# Side-chain requirements of a minibinder for ribosomal protein uL24

A cysteine on a short helix marked the binding site on the target, large ribosomal subunit protein uL24 from Thermosipho melanesiensis. With a nearby tyrosine, it formed a small hydrophobic patch among charged residues.

Target sequence: MARKIKKGDTVKVLSGKDKGKTGEVVTVIPKEDKVVVRGVNIVKRHQRPNAQMRQGGIIEKEAPIYVCKVALVCPSCGQATRVGFRFLDDGRKVRYCKKCGEVIDK

Starting minibinder sequence: DYTMTEEDKKEFLELFKENKEILKEWADDADDDEDYYLAAMAVFVENFEIDFDYDNNAYILRSKKTGKLYVLNKEKDRAEIVKMVKEVINA

Predicted structure:
């Protein structure tokens, strides 16, 4: 089944603490309906002390967010958009930008 | 069995009615069932704390209002969730 948001897409966050941020999708987690977006949903975790890091510390990394919280940034028109599907003449099912109508998958 | 009960379906339907504006925002230009499913997920994210049970392929939803737990099977319940969202939007 085709996905509306894929790894490598630029997306804009629509809600929550990161509303308005954009970033590249680095991971899609289809099983949980989530994505990981570079620079978005940064969480702080305490790293427990270990042999390599005696004192431990705070580590920051991107945590997954629900895909319903982001919109694709269309590479053609630059707007945050919802994605439609259509079939090309060769039978491929491709994503298109609902705002400008351009094909997203090339 | 890790799936919605008939009581859960009734409660989710009422939740969707209460959140019709969110559903309409997501579904105004829906192409397929994924858009309706994502609309439902947007409502669930606002109303529940959500965990995923990998062994049973199911979401565990804890109501933020009441603390009640619900189960939503990602595969078995998908079609019924989509149906309920469509019913609310088209009512």

In the starting design, binder residues Trp26 and Ala42 lay against target Cys68, while Met41, Val45 and Ile50 covered target Tyr66. An acidic stretch of the binder, from Asp29 to Asp35, faced target Lys4, Arg82 and Lys98, and the binder's Tyr37, Tyr59 and Lys74 converged on target Asp33.

All structures and outcomes were computed rather than measured, with each mutation judged from a model's view of the interface. Each mutant was compared with the parent sequence, the best design up to that point. Residues below belong to the binder unless assigned to the target.

## 1. Positions 38 and 74

The first mutant changed leucine 38 to tryptophan and lysine 74 to glycine. Leu38, in helix 2, grazed target Val67 and Cys68; Lys74, in a loop, bonded to the backbone of target Pro30 and Lys31 and paired with target Asp33. Predicted binding was severely impaired, and no reliable complex emerged. Crowding at position 38 or loss of the lysine's bonds could have been responsible.

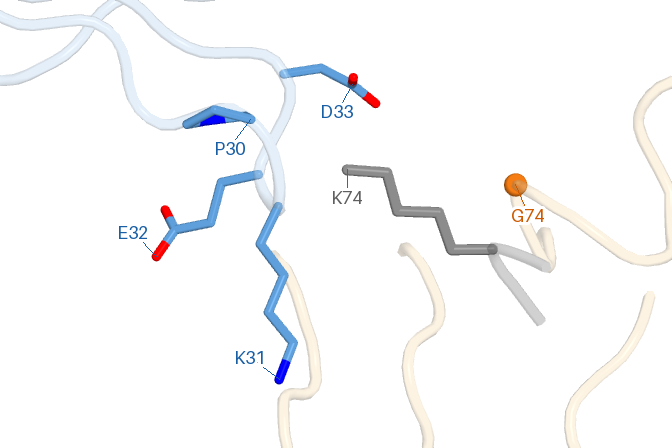
Lysine 74 to glycine near target Pro30 to Asp33, with the old side chain gray, the new residue orange and target residues blue. The close-ups each come from a single predicted structure, whose polar contacts are dashed; the text follows the consensus of the predictions, so the two can differ.

## 2. Position 34

Mutating glutamate 34 to tyrosine replaced a helix 2 residue that only brushed target Ala2, Arg3 and Lys4. The mutant slightly outperformed in silico and became the parent sequence. Its ring rested against target Met1 and Lys4, perhaps adding a little buried surface.

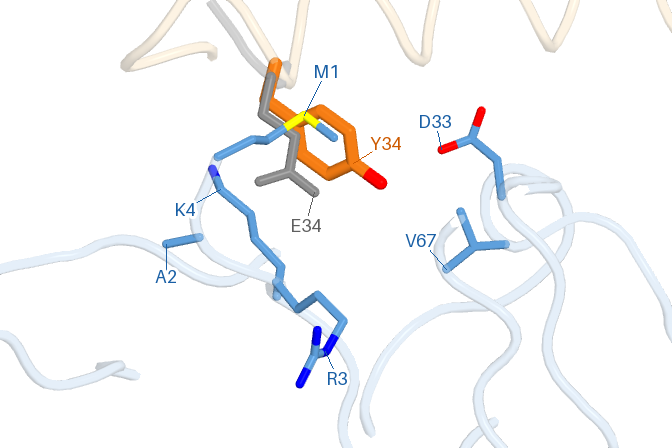
Glutamate 34 to tyrosine beside target Met1 to Lys4.

## 3. Positions 37 and 75

Tyrosine 37 to arginine was combined with glutamate 75 to aspartate. Tyr37, in helix 2, touched and hydrogen-bonded to target Asp33; loop residue Glu75 had no lasting contact. Predicted binding was essentially unchanged, and the parent sequence was kept. Arg37 formed a salt bridge with target Asp33, possibly offset by the loss of one between Asp29 and target Arg82.

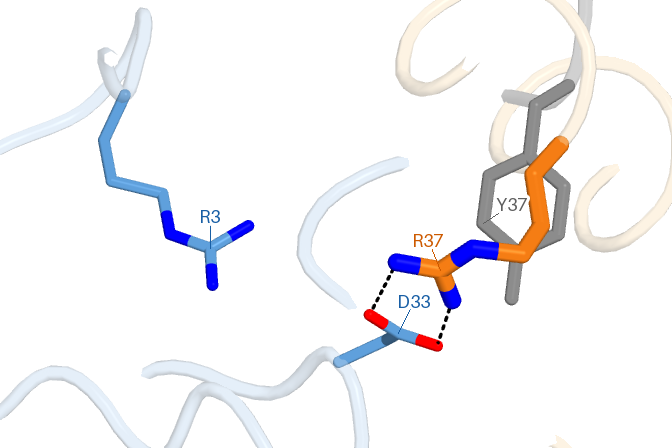
Tyrosine 37 to arginine with target Arg3 and Asp33.

## 4. Position 37

Tyrosine 37 to arginine was then made alone, again removing the ring beside target Asp33. By the model, this mutant was far less likely to bind, and its placement was uncertain. The contacts did not explain the difference from mutant 3.

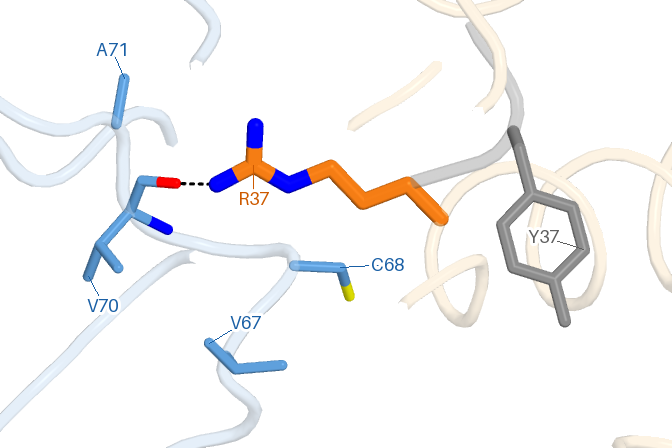
Tyrosine 37 to arginine, with the binders superimposed, near target Val67, Cys68, Val70 and Ala71.

## 5. Positions 37 and 47

Tyrosine 37 to arginine, facing target Asp33, was paired with asparagine 47 to histidine, at a helix 2 position off the interface. The pair underperformed badly in silico. No dependable arrangement was found, so histidine evidently did not compensate for the arginine.

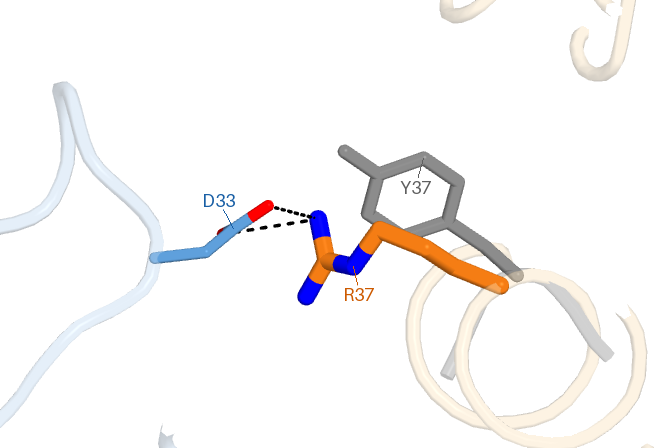
Tyrosine 37 to arginine beside target Asp33.

## 6. Positions 26, 42, 72 and 74

This mutant changed tryptophan 26 to tyrosine, alanine 42 to serine, leucine 72 to glutamate and lysine 74 to alanine. Trp26, in helix 1, met target Cys68 and Arg82, and Ala42, in helix 2, shared that cysteine. Leu72 lay off the interface, whereas Lys74 held target Pro30, Lys31 and Asp33.

The combination was predicted to impair binding. Tyr26 and Ser42 preserved their predecessors' contacts, but Ala74 kept none, and Tyr34 replaced Tyr37 at target Asp33. Losing the lysine was a plausible cause, though it was not isolated.

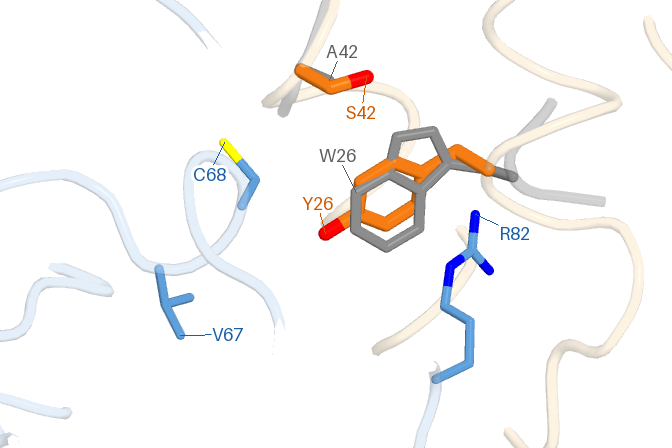
Tryptophan 26 to tyrosine and alanine 42 to serine around target Cys68 and Arg82.

## 7. Position 26

On its own, tryptophan 26 to tyrosine shrank the ring lying against target Cys68 and Arg82. Modelled binding deteriorated sharply, leaving no trustworthy complex. Ring size alone seemed an insufficient explanation, since tyrosine had kept those contacts in mutant 6.

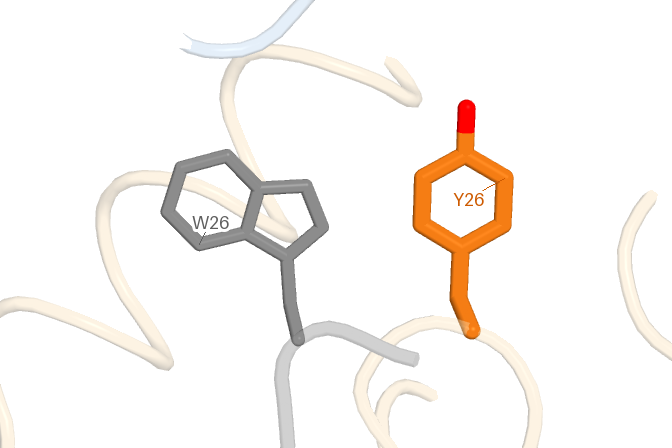
Tryptophan 26 to tyrosine, with the binders superimposed.

## 8. Position 27

Alanine 27 to serine added a hydroxyl to a helix 1 residue that skimmed target Arg82. The model rated the mutant much less likely to bind and could not place it securely. Serine's lower helix propensity may have unsettled the approach to the acidic loop.

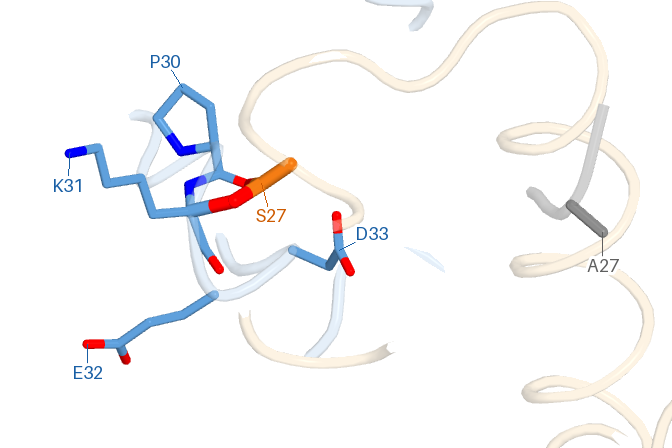
Alanine 27 to serine, with the binders superimposed, near target Pro30 to Asp33.

## 9. Positions 26, 42, 78 and 85

Tryptophan 26 to tyrosine and alanine 42 to serine, both at target Cys68, accompanied arginine 78 to tyrosine and valine 85 to threonine in helix 3. Arg78 had grazed target Met1; Val85 had no persistent contact. The mutant performed comparably in silico and was not retained. Tyr26 hydrogen-bonded to the backbone of target Cys68 and Tyr78 leaned on target Met1, gains perhaps balanced by looser packing at Ser42 and loss of Glu25's backbone bond to target Arg82.

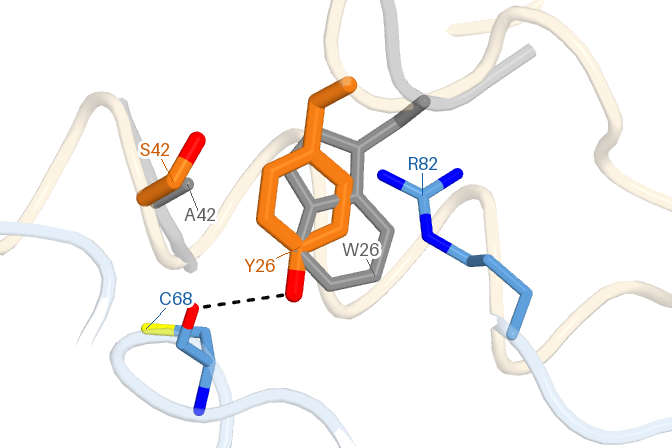
Tryptophan 26 to tyrosine and alanine 42 to serine with target Cys68 and Arg82.

## 10. Positions 29, 34, 35 and 52

The mutations were aspartate 29 to tryptophan, tyrosine 34 to leucine, aspartate 35 to tryptophan and phenylalanine 52 to lysine. The aspartates had paired with target Arg82 and Lys4, respectively; Tyr34 had covered target Met1 and Lys4, and Phe52, in strand 1, target Lys31 and Glu32. Predicted binding fell steeply, with no credible complex. Removing acids opposite a basic surface probably contributed.

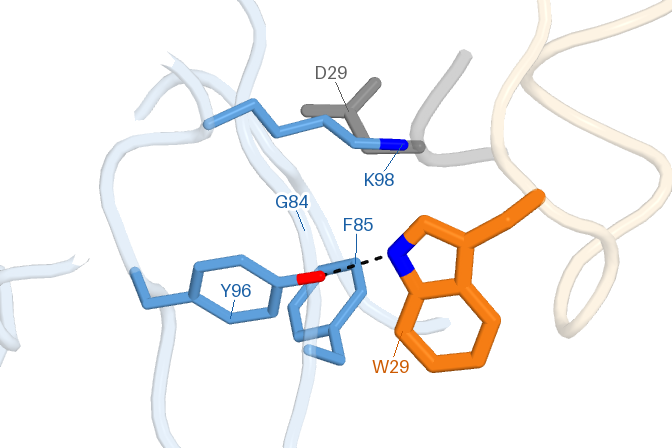
Aspartate 29 to tryptophan, with the binders superimposed, near target Phe85, Tyr96 and Lys98.

## 11. Positions 26, 34, 45 and 57

Tryptophan 26 to tyrosine was joined by tyrosine 34 to aspartate, valine 45 to isoleucine and asparagine 57 to aspartate. Partners of the old residues included target Cys68, Met1, Tyr66 and Lys31, respectively. The mutant underperformed in silico. Ile45 reached target Lys69 and Asp57 paired with target Lys31, but Asp29 switched its salt bridge from target Arg82 to target Lys98, and Asp31 lost its own bridge to that lysine. This rearrangement may have outweighed the gains.

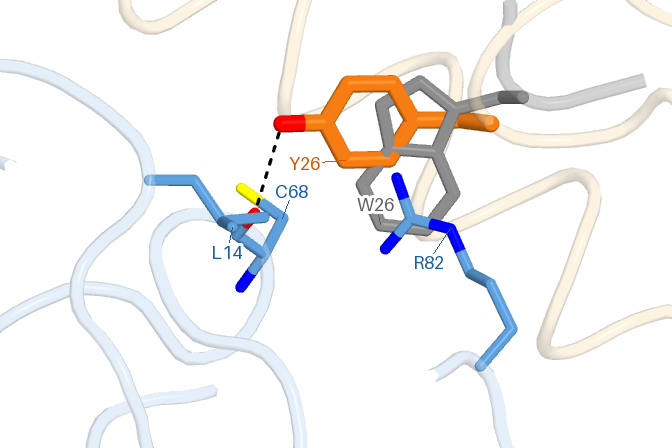
Tryptophan 26 to tyrosine among target Leu14, Cys68 and Arg82.

## 12. Positions 26 and 30

Tryptophan 26 to tyrosine, at target Cys68 and Arg82, came with alanine 30 to proline, at a loop position lightly touching target Lys98. Binding became far less likely, by the model, and no settled placement appeared. Proline may have constrained the loop, although Tyr26 alone had also fared badly.

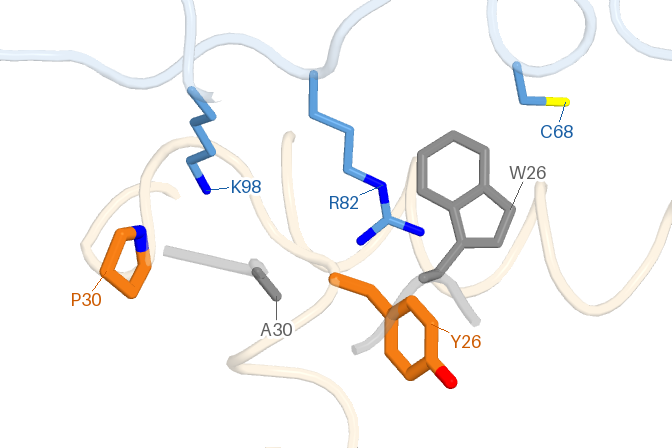
Tryptophan 26 to tyrosine and alanine 30 to proline near target Cys68, Arg82 and Lys98.

## 13. Positions 26 and 37

Tryptophan 26 to tyrosine and tyrosine 37 to arginine together replaced the rings facing target Cys68 and Asp33. The pair was predicted to improve binding and was carried forward. Tyr26 lay against target Cys68 and hydrogen-bonded to its backbone, while Arg37 formed a salt bridge with target Asp33. These polar bonds plausibly helped, but did not explain why each mutation alone had been so damaging.

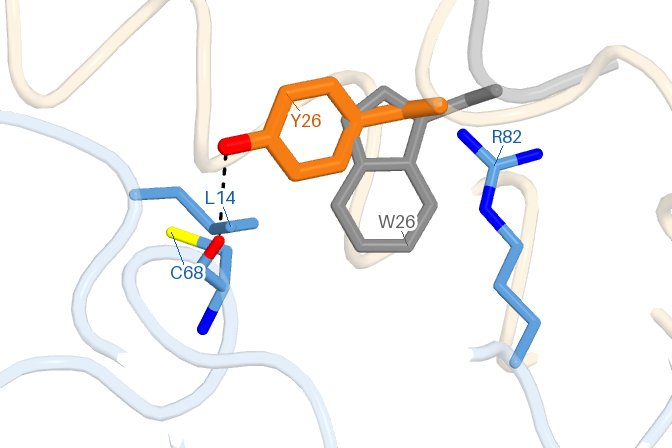
Tryptophan 26 to tyrosine with target Leu14, Cys68 and Arg82.

## 14. Positions 41 and 59

Methionine 41 to leucine altered a helix 2 contact with target Tyr66, and tyrosine 59 to valine removed a strand 2 hydroxyl bonded to target Asp33 and the backbone of target Glu32. The model judged this mutant less likely to bind. Leu41 touched target Asp33, Tyr66 and Cys68, but Val59 fell short of the target, suggesting that extra packing could not replace the hydrogen bonds.

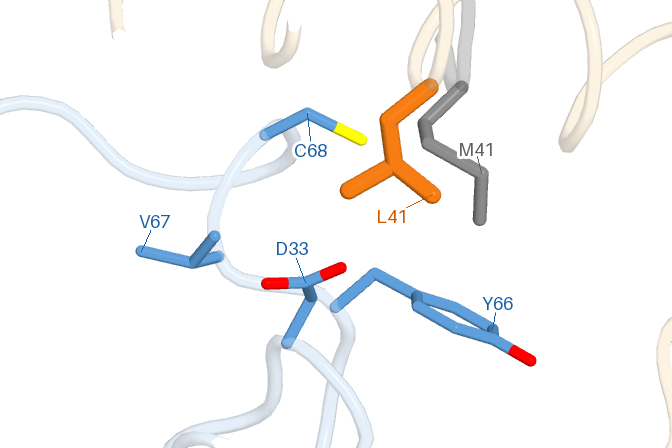
Methionine 41 to leucine beside target Asp33, Tyr66 and Cys68.

## 15. Positions 37 and 38

Arginine 37 to isoleucine removed a charged partner of target Asp33, while leucine 38 to glutamate replaced a marginal contact with target Val67 and Cys68. In silico, the mutant underperformed the parent sequence. Ile37 met target Met1 and Glu38 rested on target Cys68; the lost salt bridge or a carboxylate against the hydrophobic patch could have been costly.

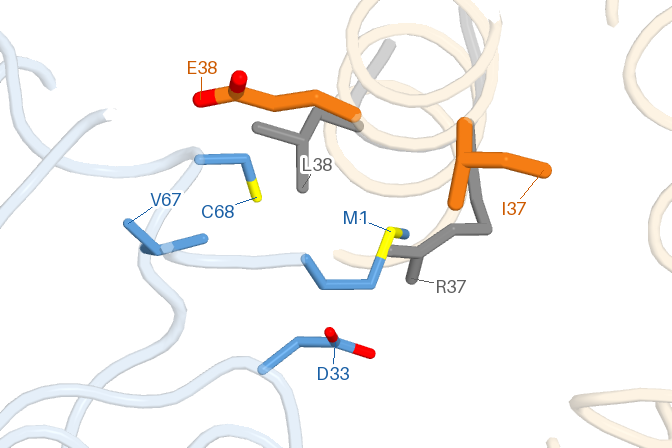
Arginine 37 to isoleucine and leucine 38 to glutamate near target Met1, Asp33 and Cys68.

## 16. Positions 41 and 57

Methionine 41 to glutamate and asparagine 57 to glutamine changed residues that had covered target Tyr66 and hydrogen-bonded to target Lys31, respectively. Computed binding was greatly impaired. The binder shifted, Glu41 lay close to target Asp33, Gln57 had no stable partner, and Tyr26 left target Cys68. Repulsion between the acids was a likely contributor.

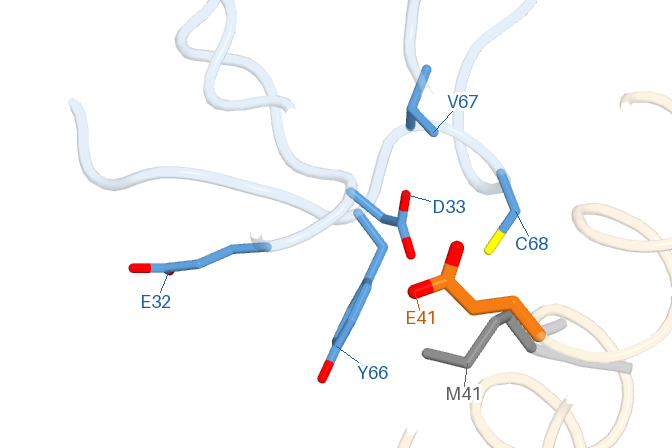
Methionine 41 to glutamate with target Glu32, Asp33, Tyr66 and Cys68.

## 17. Positions 7, 18, 34 and 90

Tyrosine 34 to glutamate removed the ring on target Met1 and Lys4. Away from the interface, the mutant also changed glutamate 7 to lysine, glutamate 18 to lysine and asparagine 90 to tyrosine. It underperformed by a wide margin in silico and yielded no reliable contacts to interpret. The added lysines may have weakened attraction to the basic target.

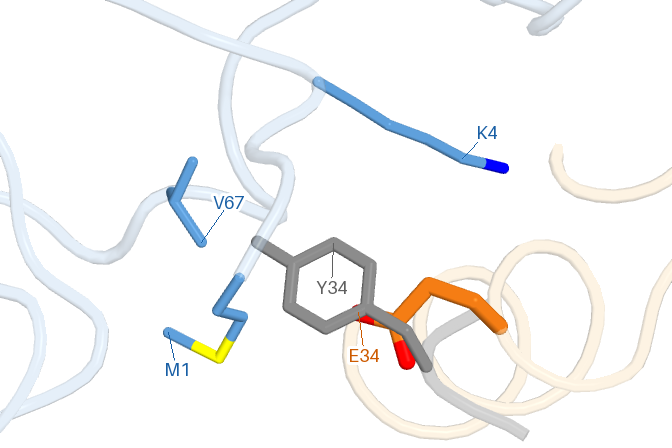
Tyrosine 34 to glutamate near target Met1, Lys4 and Val67.

## 18. Positions 34 and 42

Tyrosine 34 to glutamate, at target Met1 and Lys4, was combined with alanine 42 to serine, at target Cys68. A large loss of binding was predicted, and the complex was poorly defined. The cause was unclear, since each residue had been accommodated in another background.

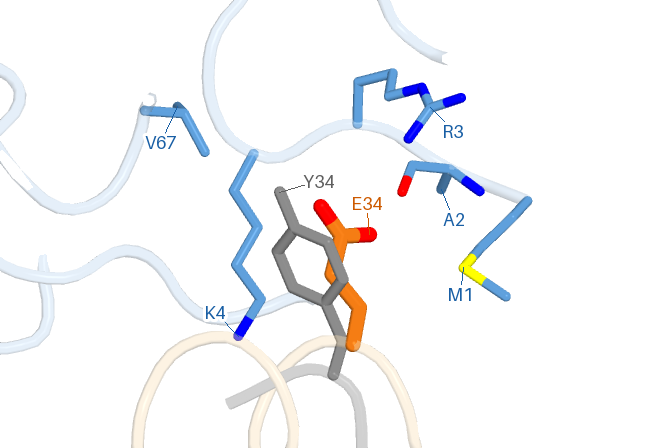
Tyrosine 34 to glutamate beside target Met1 to Lys4 and Val67.

## 19. Positions 8, 22, 34 and 75

Here tyrosine 34 to glutamate accompanied aspartate 8 to glutamate, isoleucine 22 to threonine and glutamate 75 to aspartate. Only Tyr34 had steadily touched the target, at Met1 and Lys4. The mutant outperformed in silico and became the parent sequence. Glu34 lay along target Arg3, which gained salt bridges from Asp32 and Asp35, and Leu38 reached target Asp33. These gains may have outweighed Glu34's proximity to that acidic residue, although no single mutation could be credited.

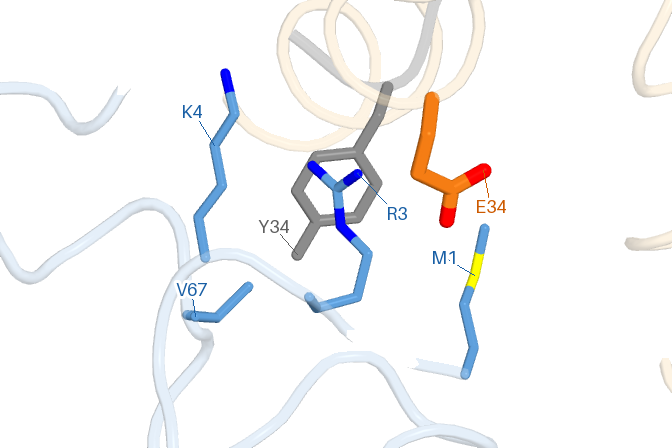
Tyrosine 34 to glutamate with target Met1, Arg3, Lys4 and Val67.

## The resulting design and the preferences of the site

Mutant 19 was the best design overall and, by the model, far more likely to bind than the start. It differed at Glu8, Thr22, Tyr26, Arg37 and Asp75, position 34 having returned to glutamate.

Final sequence: DYTMTEEEKKEFLELFKENKETLKEYADDADDDEDYRLAAMAVFVENFEIDFDYDNNAYILRSKKTGKLYVLNKDKDRAEIVKMVKEVINA

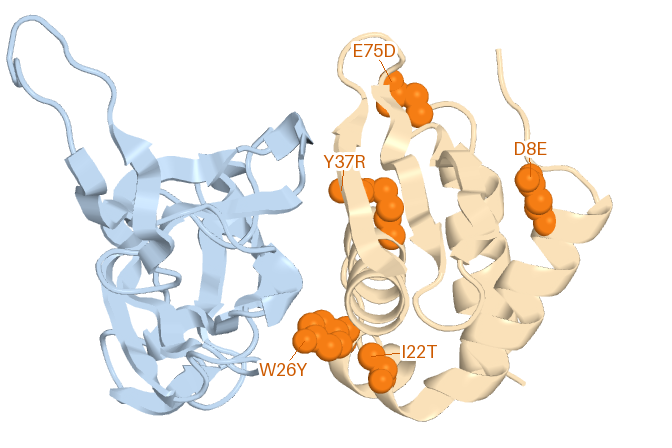
The final complex, with the target pale blue, the binder pale orange and side chains differing from the start as orange spheres.

The predictions favored an uncharged cover for target Tyr66 and Cys68: an aromatic ring at position 26 and nonpolar side chains at 41, 42, 45 and 50. Beside it, they favored acids at 29, 31, 32 and 35 to meet target Arg3, Lys4, Arg82 and Lys98. The target segment from Pro30 to Asp33 was best served by cations and hydrogen-bond donors (Arg37, Asn57, Tyr59 and Lys74), with Phe52 and Tyr54 supplying aromatic packing. Tyr26 and Arg37 were favored together, although either alone was strongly disfavored.

The predictions argued against serine at 27 and, from combined mutations only, against acids at 38 or 41, bulky replacements for Asp29 and Asp35, and short side chains at 59 or 74.